Q: The target is a DUF2187 domain-containing protein from Planococcaceae, possibly just one domain of it: MEPTKKFRVVYHFGAGVEAISTVEADTPKQAVSGLDADDFREFIGDHNTYYQFKMSEVKMVSVTEVTEDQ

The starting binder is a nanobody: EVQLVESGGGLVQAGGSLRLFCAASGFNLSEYAMSWLRQAPGKRREWVALIGLVGRTSYADSVKDRFTISRDNAKNTVSLQMNSLKPEDTAIYFCARVKPGFLSRKEKRIDYWGQGTQVTVSS

Where do they meet?

A: Mostly along the target strand from Phe40 to Phe43 and the acidic loop before it, which carries Asp36, Asp38 and Asp39. The binder's CDR3 loop pairs backbone to backbone with the strand and sets positive charges against the aspartates. Its CDR2 reaches the same strand, plus target Tyr50 and Gln52. Numbering is sequential along each chain, with no antibody scheme. All structures here are predicted, and the outcomes are computed from them rather than measured.

Q: How does G101I/L103Y/R109H fare? Binder Gly101 and Leu103 make backbone hydrogen bonds to the target strand, while Arg109 forms salt bridges with target Asp36 and Asp39.

A: It ranks worse than the start, which remains the running best. No reliable binding pose emerges. Added bulk along the strand or the lost charge could be responsible, but the replacements cannot be separated.

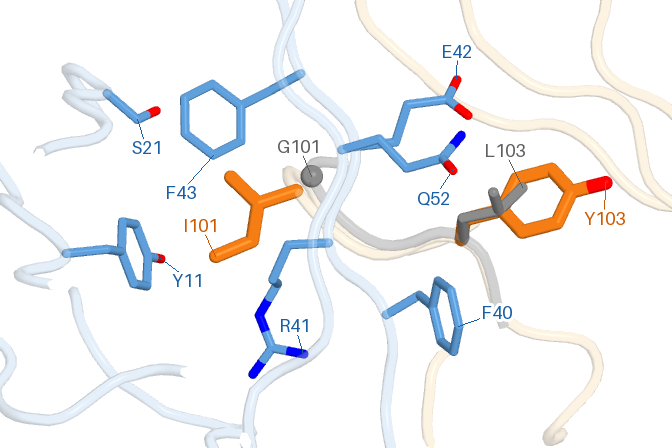
G101I and L103Y near target Phe40, Arg41 and Glu42, with old side chains gray, new ones orange and target residues blue. Only one of the repeated predictions is pictured each time, with dashes for its possible hydrogen bonds; only those that persist from model to model count as bonds in the text.

Q: What about P100Q/F102M/L103I? Binder Pro100 grazes target Arg41, Phe102 rests against target Asp39 and Arg41, and Leu103 against target Phe40 and Glu42.

A: This variant also ranks worse, and its placement is uncertain. Losing a rigid proline and an aromatic ring while adding a branch near the backbone may unsettle CDR3.

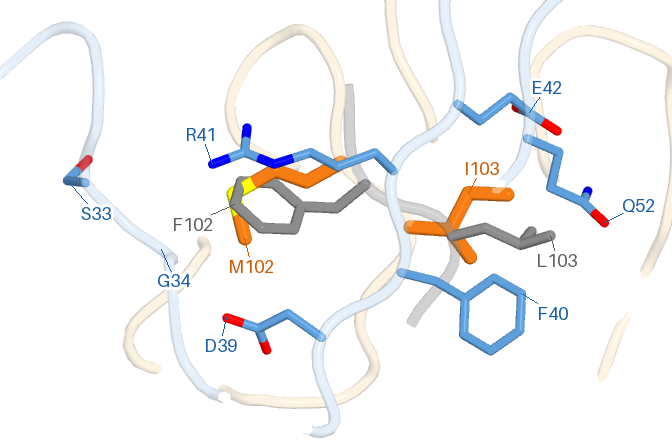
F102M and L103I beside target Asp39, Phe40 and Arg41.

Q: And L53N/G101Y/L103Y? Besides the two strand-pairing positions, it changes binder Leu53, which lies against target Glu42, Phe43 and Tyr50.

A: It ranks worse, with no dependable pose to inspect. Asparagine plausibly suits that aromatic patch less than leucine does, and two tyrosines may crowd the strand.

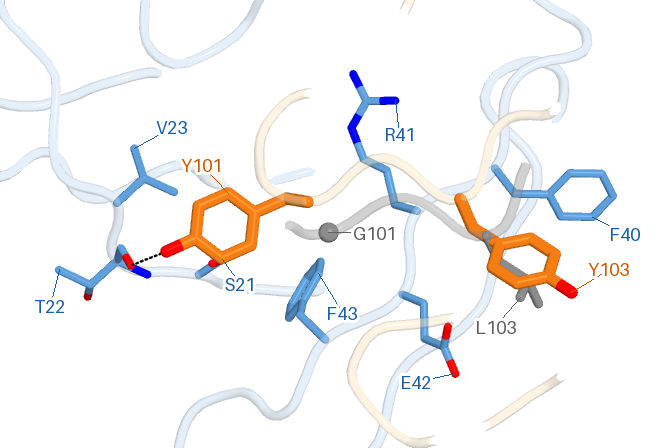
G101Y and L103Y along target Phe40 to Phe43.

Q: R56L/G101L/L103M alters those strand-pairing positions again, along with binder Arg56, which hydrogen-bonds to target Gln52. What happens?

A: The start stays the running best, since this ranks worse. The prediction does not settle on an arrangement, so contacts cannot explain why these hydrophobic replacements lose ground.

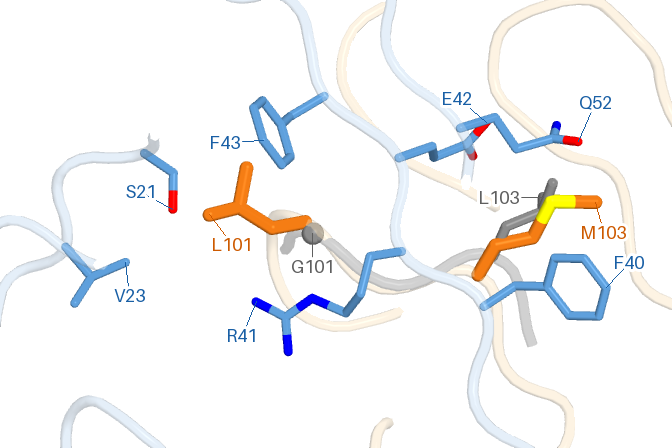
G101L and L103M with target Phe40, Glu42 and Phe43.

Q: What does L53I/G101E do? Binder Leu53 sits on the target's aromatic patch, and Gly101 uses its backbone to bond with target Arg41 and Glu42.

A: It ranks better, and both replacements are carried forward. Ile53 keeps leucine's contacts and adds target Ile44. Glu101 retains the backbone pairing with target Glu42, hydrogen-bonds to Ser21 and lies against Phe43, though the bond to Arg41 goes. Binder Phe102 now touches target Gly34, while Arg109 loses its hydrogen bond there. The broader contact probably helps, but neither replacement can take sole credit.

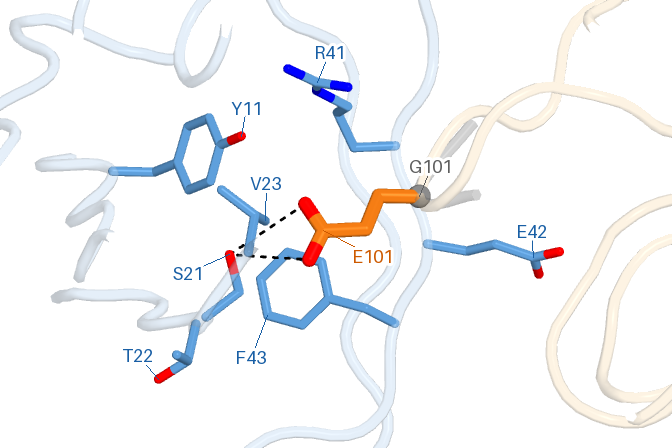
G101E among target Ser21, Arg41, Glu42 and Phe43.

Q: From that running best, what about I53L/S104T? Binder Ile53 contacts target Glu42, Phe43, Ile44 and Tyr50, whereas Ser104 only brushes target Asp39.

A: The pair ranks worse. Leu53 loses target Phe43 and Ile44, and Thr104 adds no contact, although binder Glu101 gains a backbone bond to target Arg41. Isoleucine's shape seems to fit the patch more fully, but threonine may share the blame.

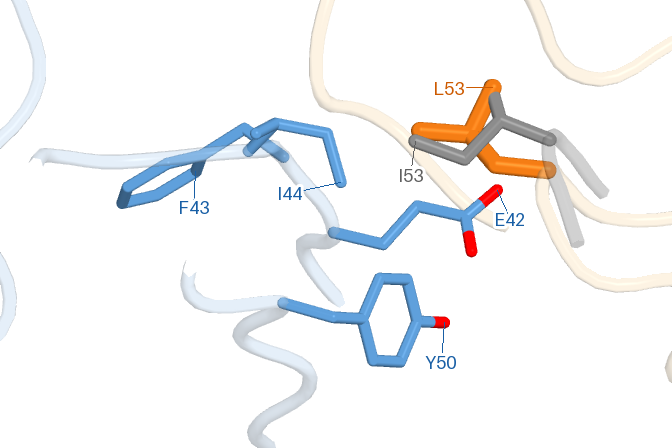
I53L against target Glu42, Phe43, Ile44 and Tyr50.

Q: How about E101G/L103A/R109N? Binder Glu101 reaches target Ser21 and Phe43, Leu103 touches target Phe40, Glu42 and Gln52, and Arg109 pairs with the acidic loop.

A: That ranks far worse, and the binder has no trustworthy placement. Shortening all three side chains probably strips away packing and charge pairing together.

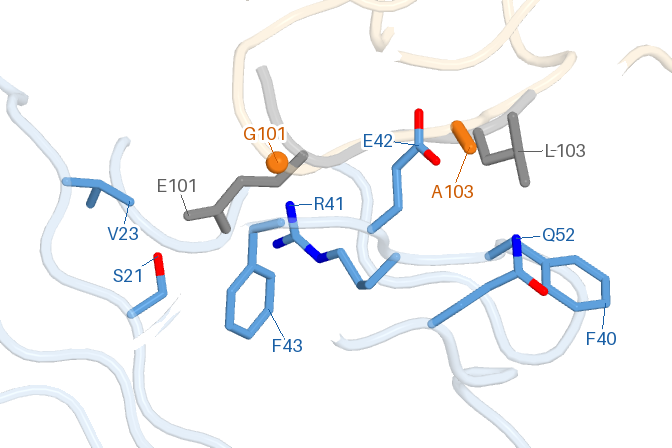
E101G and L103A near target Ser21, Phe40 and Phe43.

Q: In R56S/S58E/E101G, binder Arg56 starts out bonded to target Gln52 and Glu101 to target Ser21, while Ser58 has no lasting contact. Where does it rank?

A: About level with the running best, so it is not adopted. Ser56 hardly reaches target Gln52, Glu58 finds no steady partner, and Gly101 bonds through its backbone to target Arg41 and Glu42. The Arg56 and Glu101 side chains appear dispensable here, unless the replacements offset one another.

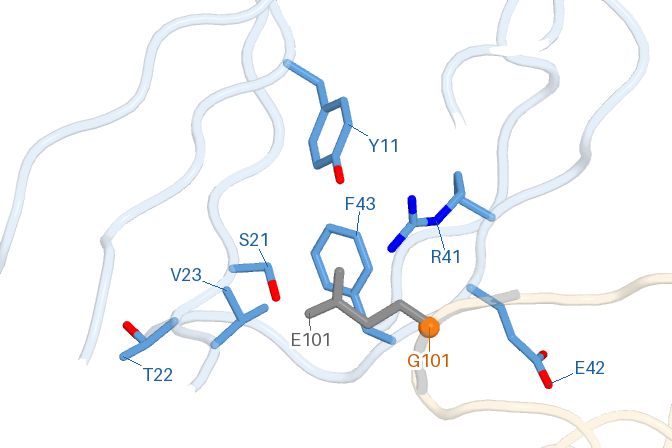
E101G beside target Ser21, Arg41 and Glu42.

Q: And E101G/L103S/R109N? Again this involves binder Glu101 and Leu103 on the strand, and Arg109 at target Asp36 and Asp39.

A: It ranks far worse and yields no convincing pose. Since Gly101 is tolerated in the preceding variant, suspicion falls on losing leucine's packing, arginine's contacts, or both.

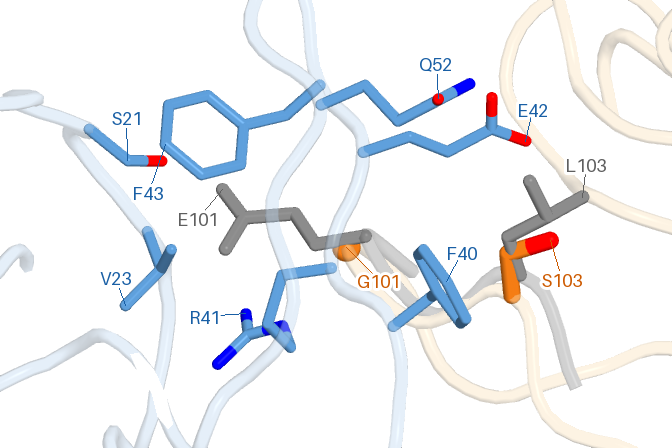
E101G and L103S with target Phe40, Glu42 and Gln52.

Q: What comes of K106Y/R109Y? Binder Lys106 forms salt bridges with target Asp36, Asp38 and Asp39, and Arg109 shares Asp36 and Asp39.

A: The variant ranks far worse. Its geometry is too uncertain to read, but removing two positive charges from beside an acidic loop is a plausible cost. Either replacement could dominate.

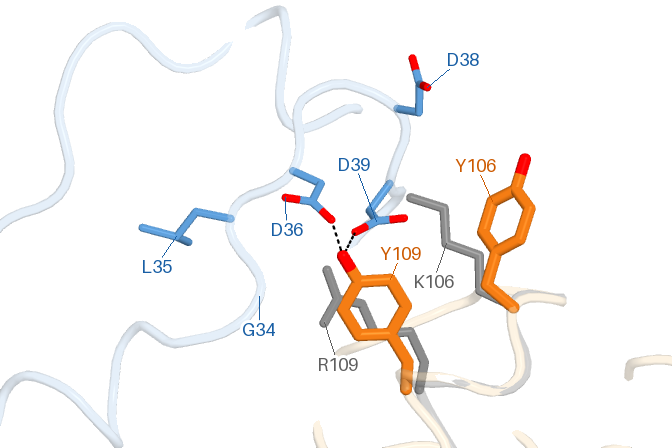
K106Y and R109Y at target Asp36, Asp38 and Asp39.

Q: What about R56L/P100D? Binder Arg56 bonds to and leans on target Gln52, and Pro100 lightly touches target Arg41.

A: This too ranks far worse, without a reliable pose. Those modest contacts do not explain so large a drop. Proline may help shape CDR3, or leucine may sit poorly beside the polar glutamine.

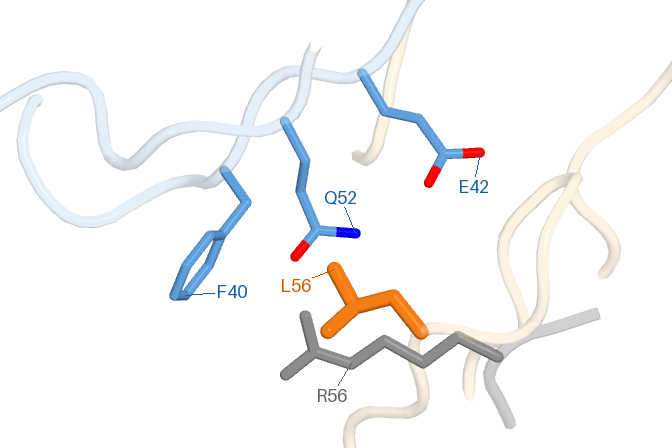
R56L near target Phe40, Glu42 and Gln52.

Q: R56F/F102T changes the same partner of target Gln52, plus binder Phe102, whose contacts are target Gly34, Asp39 and Arg41. How does it compare?

A: It ranks far worse, and no clear complex is predicted. Threonine probably cannot span loop and strand as the ring does, though the effect of Phe56 is not separable.

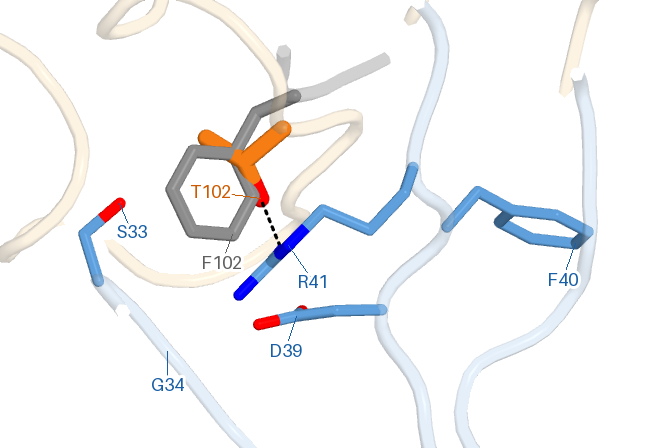
F102T beside target Gly34, Asp39 and Arg41.

Q: And I53L/E101Y/K106N? Binder Ile53 covers the aromatic patch, Glu101 bonds to target Ser21, and Lys106 faces the aspartates.

A: The running best holds, as this ranks far worse. With the pose unresolved, any reason is tentative, but both variants that remove Lys106 fall steeply, suggesting that its charge matters.

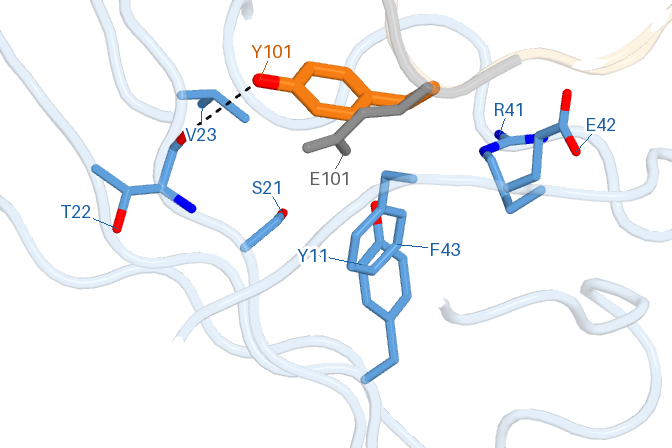
E101Y among target Tyr11, Ser21 and Phe43.

Q: How does V98T/E101G/R109Y do? Binder Val98 has no stable target contact, Glu101 touches target Ser21 and Phe43, and Arg109 meets target Gly34, Asp36 and Asp39.

A: It ranks worse. Thr98 remains unengaged, and Gly101 makes only backbone bonds. Tyr109 lies against target Gly34 and Asp39 and hydrogen-bonds to the latter, while binder Phe102 loses its contact with that aspartate. Here the new bonds apparently do not make up for the losses.

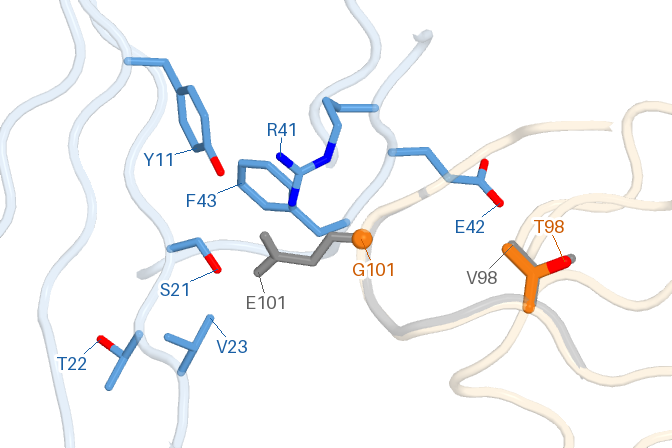
E101G and V98T with target Ser21, Arg41 and Phe43.

Q: What about G52S/S58E/R109Y? Binder Gly52 skims target Glu42, Ser58 has no regular partner, and Arg109 holds its salt bridges to target Asp36 and Asp39.

A: This ranks far better, and all three replacements enter the running best. Tyr109 nestles against target Leu35 and Asp39 and hydrogen-bonds to Asp36, including its backbone, and to Asp39. Binder Ser52 only grazes target Glu42 and Tyr50, and Glu58 makes no steady contact.

Neighbouring binder residues adjust too. Ser104 bonds to target Asp39, Glu101 rests on target Arg41, and Phe102 trades target Asp39 for Leu35. Tyrosine's ring and hydroxyl may suit a loop offering both a leucine and carboxylates. Yet R109Y also occurs in two losing variants, so any benefit seems to depend on context, perhaps on keeping Lys106 and Glu101 or adding Ser52.

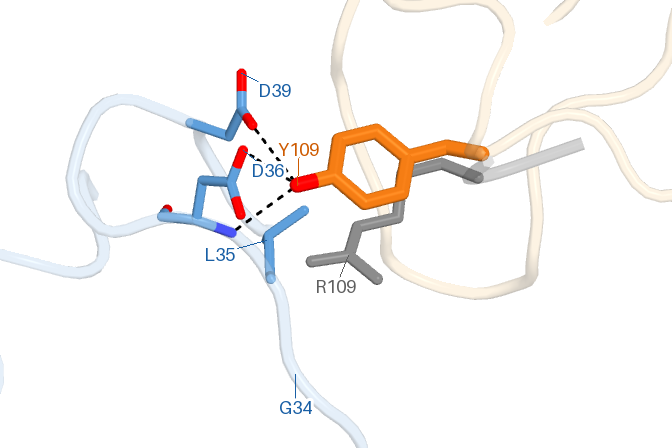
R109Y against target Gly34, Leu35, Asp36 and Asp39.

Q: What happens with N28P/Y32H/R56S? Binder Asn28 and Tyr32, in CDR1, have no persistent target contact, and Arg56 by now only brushes target Gln52.

A: It ranks better and becomes the running best. None of the new residues touches the target steadily, so the contacts leave the gain unexplained. An effect on the binder's own loop shapes is possible.

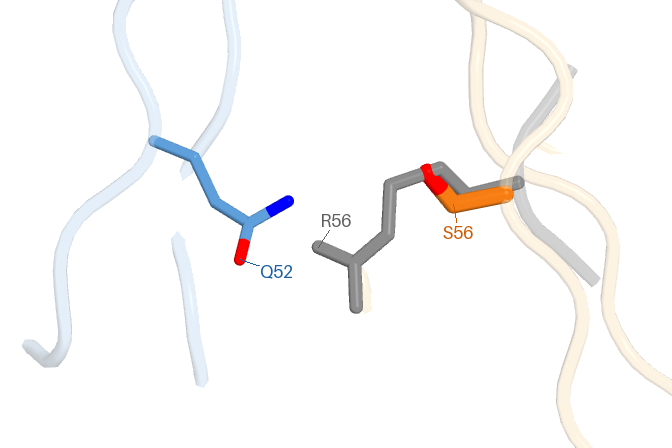
R56S beside target Gln52.

Q: And I53L/E101G/Y109D? Binder Ile53 sits on the aromatic patch, Glu101 now has a salt bridge to target Arg41 as well as its Ser21 bond, and Tyr109 engages the acidic loop.

A: The result ranks far worse. Leu53 loses target Phe43 and Ile44, Gly101 keeps only the backbone pairing with target Glu42, and Asp109 puts a negative charge close to target Asp39. Binder Lys108 gains a salt bridge to that aspartate, but Ser104 lets go of it, and Phe102 leaves target Leu35. Repulsion and reduced packing probably both contribute.

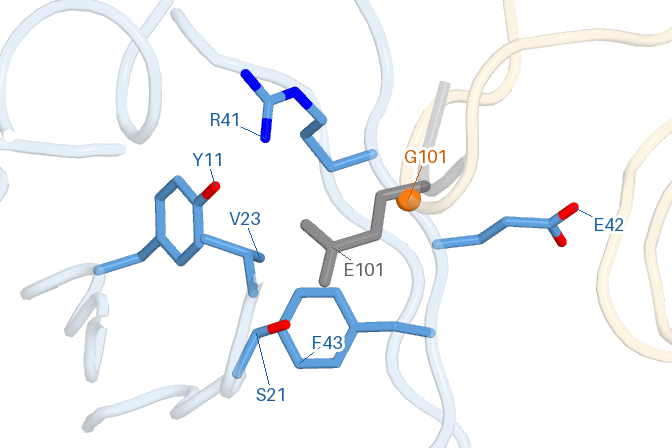
E101G near target Ser21, Arg41, Glu42 and Phe43.

Q: Which design is best overall?

A: The one combining L53I/G101E, G52S/S58E/R109Y and N28P/Y32H/R56S. It ranks far better than the start, and its interface is predicted with confidence.

Its sequence is: EVQLVESGGGLVQAGGSLRLFCAASGFPLSEHAMSWLRQAPGKRREWVALISIVGSTEYADSVKDRFTISRDNAKNTVSLQMNSLKPEDTAIYFCARVKPEFLSRKEKYIDYWGQGTQVTVSS

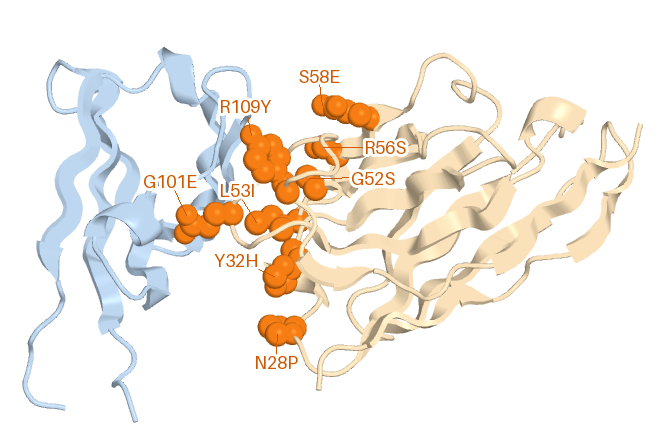
The whole final complex, with the target pale blue, the binder pale orange and side chains that differ from the start as orange spheres.

Q: What does this target want from a binder?

A: The predictions favor a CDR3 that pairs its backbone with target Glu42 and Phe40 through binder positions 101 and 103. Glutamate at 101 also reaches target Ser21 and Arg41, though glycine is tolerated in one setting. Leucine at 103 and phenylalanine at 102 supply hydrophobic packing. In CDR2, the favored Ile53 covers target Phe43, Ile44 and Tyr50, with binder Val54 also on Tyr50, while position 56 can be a small serine.

At the acidic loop, the predictions favor positive charge from binder Lys106 and Lys108, combined with hydrogen bonds and packing from Ser104 and Tyr109. They disfavor variants that put a negative charge at 109, remove Lys106, replace Pro100, Phe102 or Leu103, or put bulky hydrophobic or aromatic side chains at 56 or 101. Each of those warnings comes from replacements made in combination, so it is firmer for the whole variant than for any single position.